Scientist: The target is 8-oxo-dGTP diphosphatase: MNPVKKVYAYVVRYVEGEPQILTLQPLENLSDLRVPRRILKNQEDTYSSVLQEVKDQTGIEEFEDMTFVTDDLWKSEDGNLYHRFFYRLVTADESGEVSDSDDFHMQWISREEQVPFQEGYGDYISRVF

The starting nanobody, numbered sequentially along its chain: EVQLQASGGGFVQPGGSLRLSCAASGYTSSIAAMGWFRQAPGKEREFVSAIFRSGSAITYYADSVKGRFTISRDNSKNTVYLQMNSLRAEDTATYYCAPSSDPGDVSDPGLYAYWGQGTQVTVSS

In silico complex, binder last:
């Protein structure tokens, strides 16, 4: 039985040389931060899927850099087994605001801010900060 | 730059077995996965198997080799192996190993930038 694929995007910008990462704060629960992520259906490509998810969630379509961070085998608290893929995406424009969606407040978090992430979202953030 | 050395090919009768090795050196820390592909004369290069480099070492196989081939790795040697059992005439090909830094679709040869030297596998009665 093959694990279900799941992609996560660490969207990074640099402001005066310092990295910031884009987070999605649910409008219902301010303590549960996310990053863009997508559960993949059969035969979906991880690279194109993570780009599409970032575009769908944030409207960002153009990146200076995109690198694969890592993968793992991960069992969620609900017992689902995932093959997870983490990507780092560097935006071209550090001055732009990302508009909130219907479900999320969008905010850029600096390295010095200590913020709680929902289960699994922050697992490899130290590799991109 | 990654240096690749595939070995272990040879001549074998149908039903026989071979074990291929692919040793990688150089900038191996950036490799997401190692893949095996094969190419018969007059045909396109086709996916055989891949293994992810992370600790989970997740494996993928083409349908035509599932149950007969096993991919594995030795972390200490940066070496990937392909154990080929129950070989058939249609497995005859040059086998290539290739690294990828992007795990997009490991079965897509377009995601692999460098192809090492191949090793010939010939299955003949």

Colleague: All structures and outcomes here are computed predictions, with nothing measured in a lab.

Scientist: Should the binder mutation I58L be considered a downgrade from the starting design?

Colleague: Yes, a predicted downgrade, so we keep the original. I58, in CDR2, rests against target L73 and H83, and with leucine the binder has no reliable placement. The two side chains are the same size, which suggests that their branching matters here.

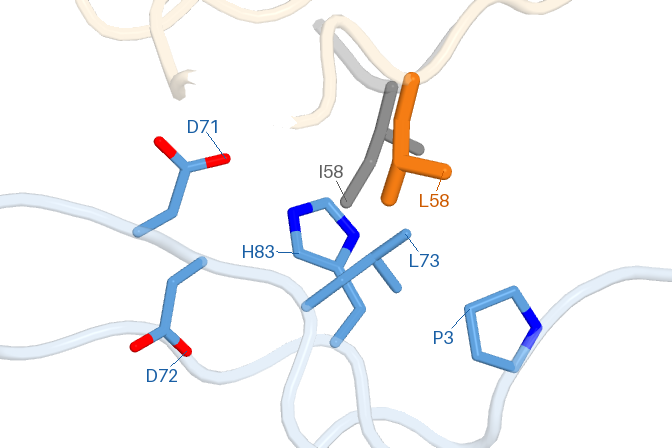
I58L near target P3, D71, D72, L73 and H83, with the old side chain gray, the new one orange and target residues blue. Here and below, any dashes link polar atoms that lie close in one sampled model; the text counts only contacts that most of the models share.

Scientist: S29R: good idea or bad idea for binding?

Colleague: Bad idea; predicted binding drops, so serine stays. S29, in CDR1, has no stable contact with the target, yet arginine leaves the binding arrangement uncertain. The contacts don't explain this loss.

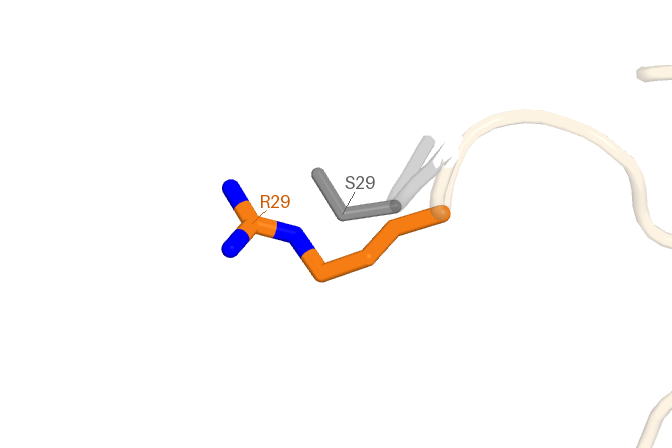
S29R, with no target residue close enough to draw.

Scientist: Up, down or flat: how does D105N affect binding?

Colleague: Up, in the prediction, and this becomes the working design. With either residue, this CDR3 position hydrogen-bonds through its backbone to target D45. Removing a negative charge beside that aspartate may ease repulsion in this setting.

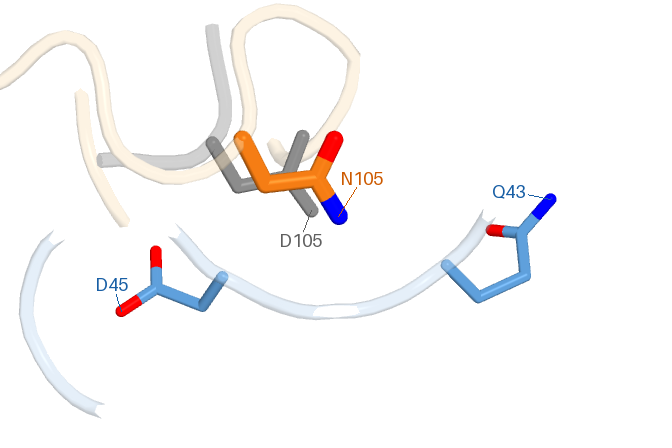
D105N beside target Q43 and D45.

Scientist: Is the binder improved by F52M, S56I and D102E together?

Colleague: It appears not; predicted binding worsens greatly, and none is kept. In CDR2, F52 lies against target D71, H83 and F85, while S56 touches target D72 and hydrogen-bonds to the L73 backbone. In CDR3, D102 meets target Y47. The variant cannot be placed with confidence, and no single mutation can take the blame.

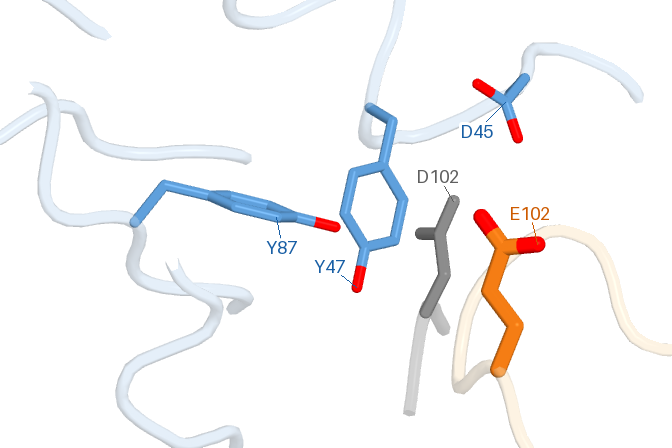
D102E near target D45, Y47 and Y87.

Scientist: How would you characterise the impact of G55E on the bound state?

Colleague: The modelled bound state is stabilised, so E55 joins N105 in the working design. Neither residue at this CDR2 position holds a steady target contact, so the benefit may be indirect. Binder S56 switches its hydrogen bond from the target's L73 backbone to D71. Binder D102 leaves target Y47 to touch D45 and bond with the T46 backbone, while binder G104 loses its backbone-to-backbone bond with T46.

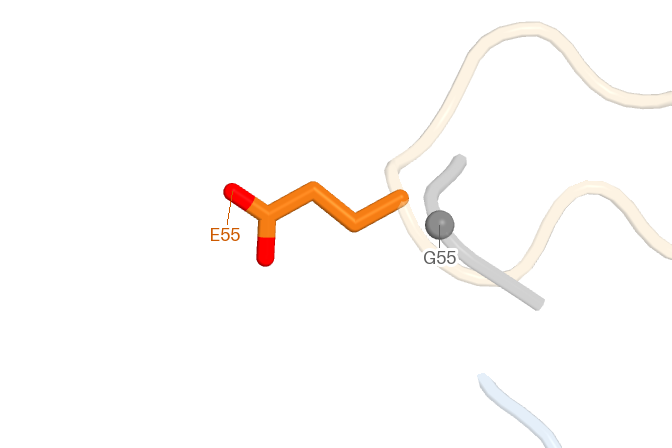
G55E, with no target residue near enough to show.

Scientist: Is the binder worse after S101P than the working design is?

Colleague: No, it is expected to bind about the same, and we keep serine. Neither residue engages the target consistently, and this part of CDR3 seems to tolerate proline's restricted backbone.

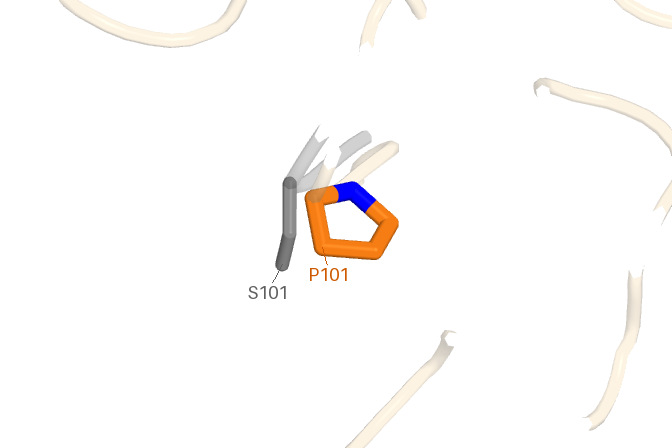
S101P, with no target residue within drawing range.

Scientist: Should the combination of A32I, E55G and S101K count as a downgrade?

Colleague: Yes, a predicted downgrade, so the working design stands. Isoleucine in CDR1 touches target F68 as alanine does, and binder positions 55 and 101 still lack steady contacts. The binder gains contacts with target N2 and P3, but its S54 and S56 lose hydrogen bonds to target D71, and its D102 leaves target D45. Undoing the helpful G55E may contribute, though this round doesn't isolate it.

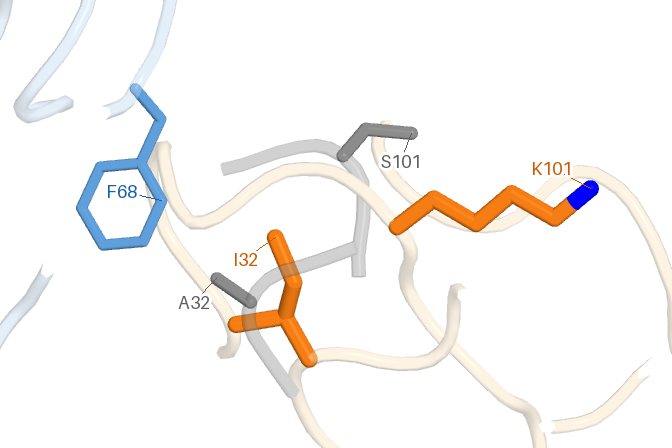
A32I and S101K, shown with target F68.

Scientist: Is D108N a good idea or a bad one?

Colleague: Neither, really. Predicted binding holds steady, and D108 stays. This CDR3 position has no lasting target contact in either form, which may be why removing its charge matters so little.

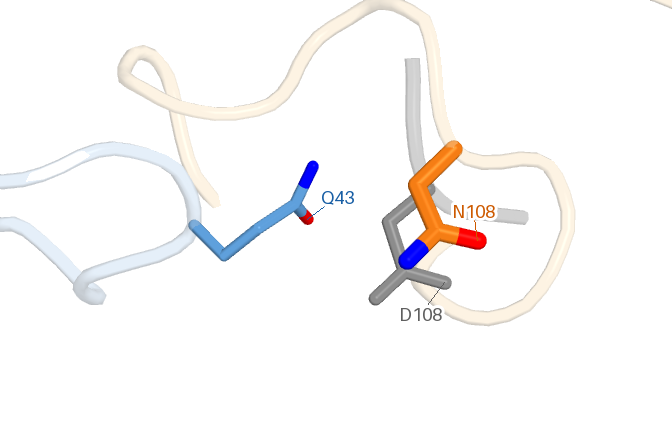
D108N, shown with target Q43.

Scientist: Does binding go up, down or stay flat with F52R, G104S and N105L?

Colleague: Sharply down in the prediction, with no dependable bound arrangement, so all are dropped. In the working design, the G104 backbone hydrogen-bonds to target K5, and N105 touches target Q43 and bonds to the E44 backbone. Leucine's side chain cannot hydrogen-bond, serine restricts the backbone more than glycine, and arginine brings charge to binder F52's partly aromatic surroundings. Any of these could hurt.

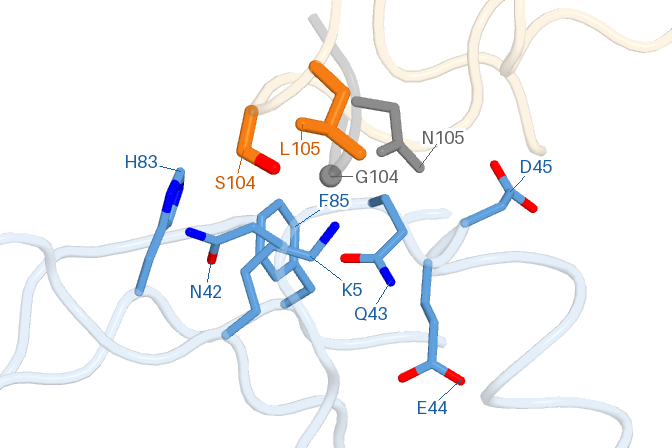
N105L and G104S, with target residues including K5, Q43, E44 and D45.

Scientist: Does S54H improve the binder?

Colleague: Apparently not; computed binding is far worse, so serine stays. S54, in CDR2, hydrogen-bonds to both the backbone and side chain of target D71. With histidine, no convincing complex emerges. Its bulky ring probably cannot reproduce the close fit of a small hydroxyl.

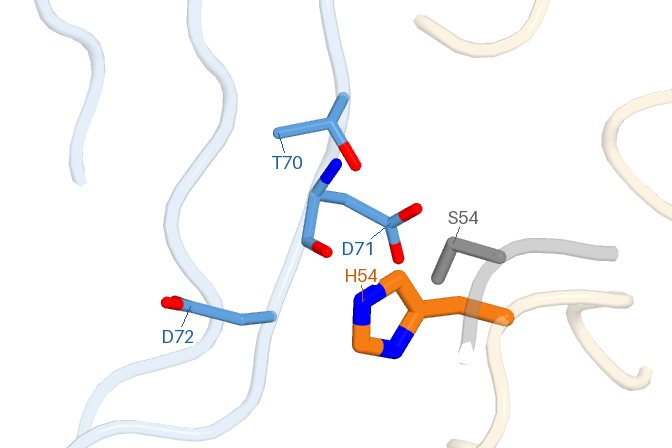
S54H beside target T70, D71 and D72.

Scientist: What does P103A do to the bound state?

Colleague: It is predicted to be strongly destabilised, and we retain proline. Alanine at this CDR3 position still touches target F68 and F85. Binder N105 loses its bond to the target's E44 backbone, while binder G104 gains one to target T46. Those shifts hardly explain so large a loss; perhaps proline's ring holds the loop in shape.

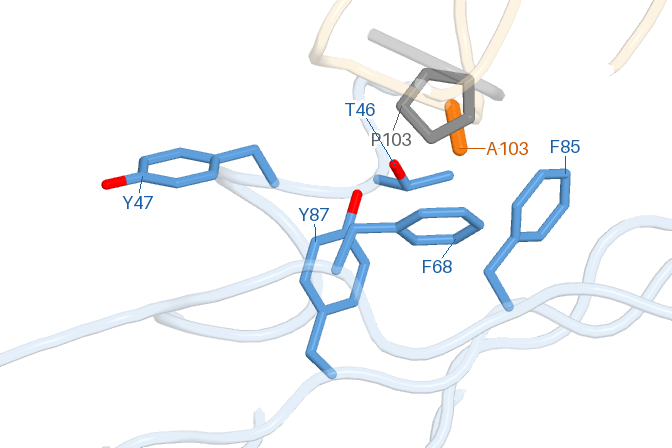
P103A among target T46, Y47, F68, F85 and Y87.

Scientist: Does F52Y bind worse than the working design?

Colleague: No, modelled binding is about the same, so it isn't adopted. Tyrosine meets target D71, H83 and F85 just as phenylalanine does. The added hydroxyl seems to fit without contributing anything.

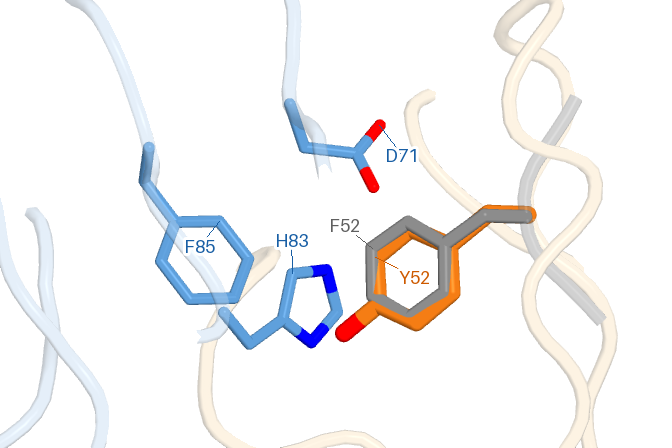
F52Y beside target D71, H83 and F85.

Scientist: Would you call S54P, I58G and G104D together a downgrade?

Colleague: Yes, a large predicted one, and none carries forward. The binder's position becomes uncertain. Proline removes the hydroxyl that serves target D71, glycine removes the side chain against target L73 and H83, and aspartate may crowd the backbone approach to target K5. Their effects cannot be separated here.

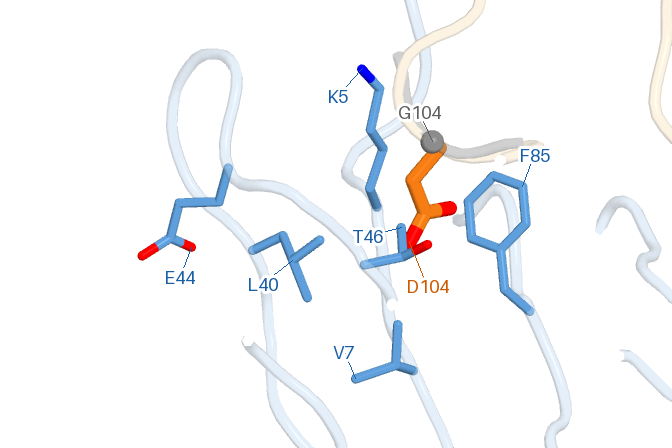
G104D laid onto the earlier design's pose, near target K5, V7, L40, E44, T46 and F85.

Scientist: And I58P alone: good idea or bad?

Colleague: Bad; predicted affinity falls steeply, so isoleucine stays. No trustworthy placement remains. Proline probably cannot match isoleucine's fit against target L73 and H83, and it may also distort the binder's backbone. As with leucine, being nonpolar seems insufficient.

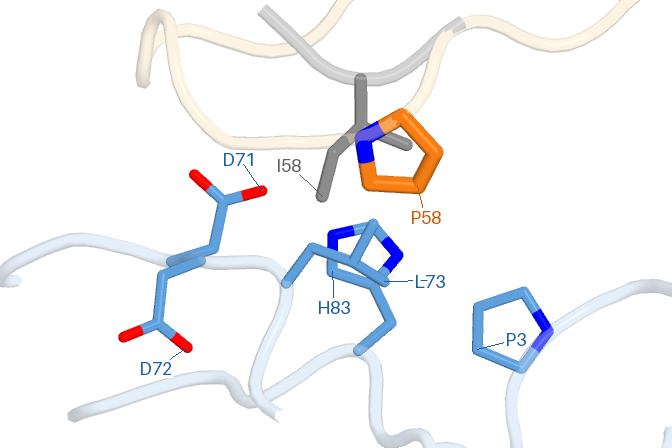
I58P near target P3, D71, D72, L73 and H83.

Scientist: Up, down or flat for S54L, I58P and S101E?

Colleague: Far down, by prediction, leaving the working design unchanged. The complex is again unresolved. I58P is already very damaging alone, so this round says little about the others, although leucine at binder position 54 lacks serine's hydroxyl for target D71. Binder S101 has no steady contact to lose.

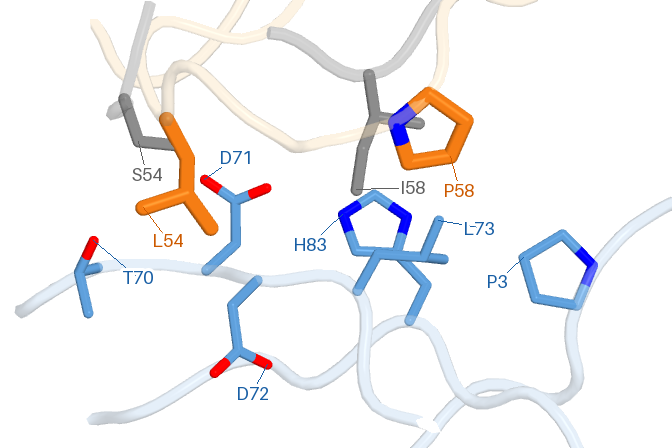
I58P and S54L laid onto the earlier design's pose, near target P3, T70, D71, D72, L73 and H83.

Scientist: Is the binder improved by A32L, F52M and N105D?

Colleague: It appears so; predicted binding rises, and all three enter the working design. Binder L32 keeps the contact with target F68. Binder M52 holds target D71 and H83 but gives up F85, and binder D105 still touches target Q43 but loses the E44 backbone bond.

Elsewhere, binder E55 gains a hydrogen bond to target T70, and binder S56 and Y60 settle against target D71 and P3, respectively. Binder S54 loses its bond to the D71 backbone, and binder P103 leaves target F68. The larger leucine may cover F68 better while flexible methionine accommodates the shift, but no mutation earns individual credit.

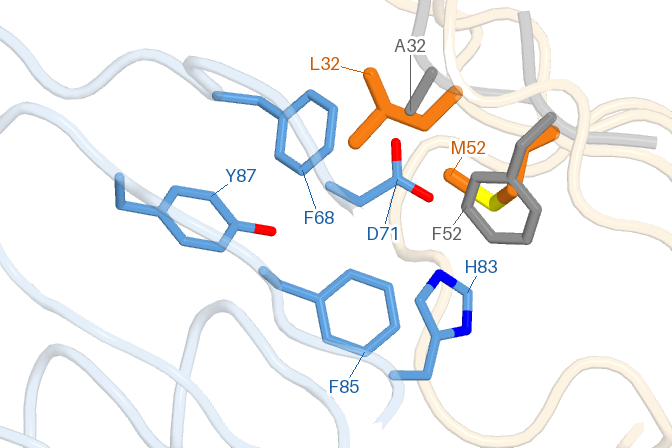
F52M and A32L with target F68, D71, H83, F85 and Y87.

Scientist: Which design is best overall?

Colleague: That one, with a confidently modelled interface and far better predicted binding than the start. It carries A32L, F52M and G55E, with position 105 back to aspartate.

Its sequence is: EVQLQASGGGFVQPGGSLRLSCAASGYTSSILAMGWFRQAPGKEREFVSAIMRSESAITYYADSVKGRFTISRDNSKNTVYLQMNSLRAEDTATYYCAPSSDPGDVSDPGLYAYWGQGTQVTVSS

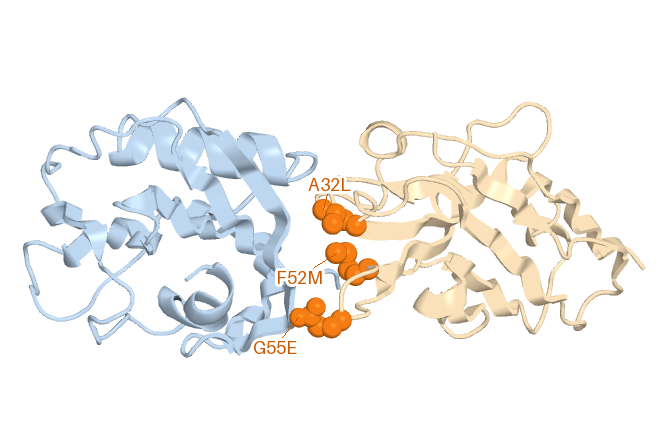
The whole final complex, with the target pale blue, the binder pale orange and side chains that differ from the start as orange spheres.

Scientist: So what does this target want from a binder?

Colleague: The predictions favor well-fitted, largely nonpolar side chains along the target's strands: binder L32 on target F68, M52 on D71 and H83, I58 on D72, L73 and H83, and framework Y60 on H83. Binder position 52 accepts phenylalanine or tyrosine, and methionine in the final combination, whereas 58 prefers isoleucine to everything tried.

They also favor small hydroxyls at binder 54 and 56 for hydrogen bonds to target D71. Glutamate suits binder 55, which in the final model bonds to target T70 and forms a salt bridge with R127. In CDR3, proline at 103 sits against target T46 and F85, and D102 hydrogen-bonds to target T46 and Y47 despite the like charge of nearby D45.

The single mutations at binder 101 and 108 offer no predicted gain. The predictions argue against arginine at 29, bulk at 54, leucine or proline at 58, and trading P103 for alanine, even though alanine keeps the same target neighbours.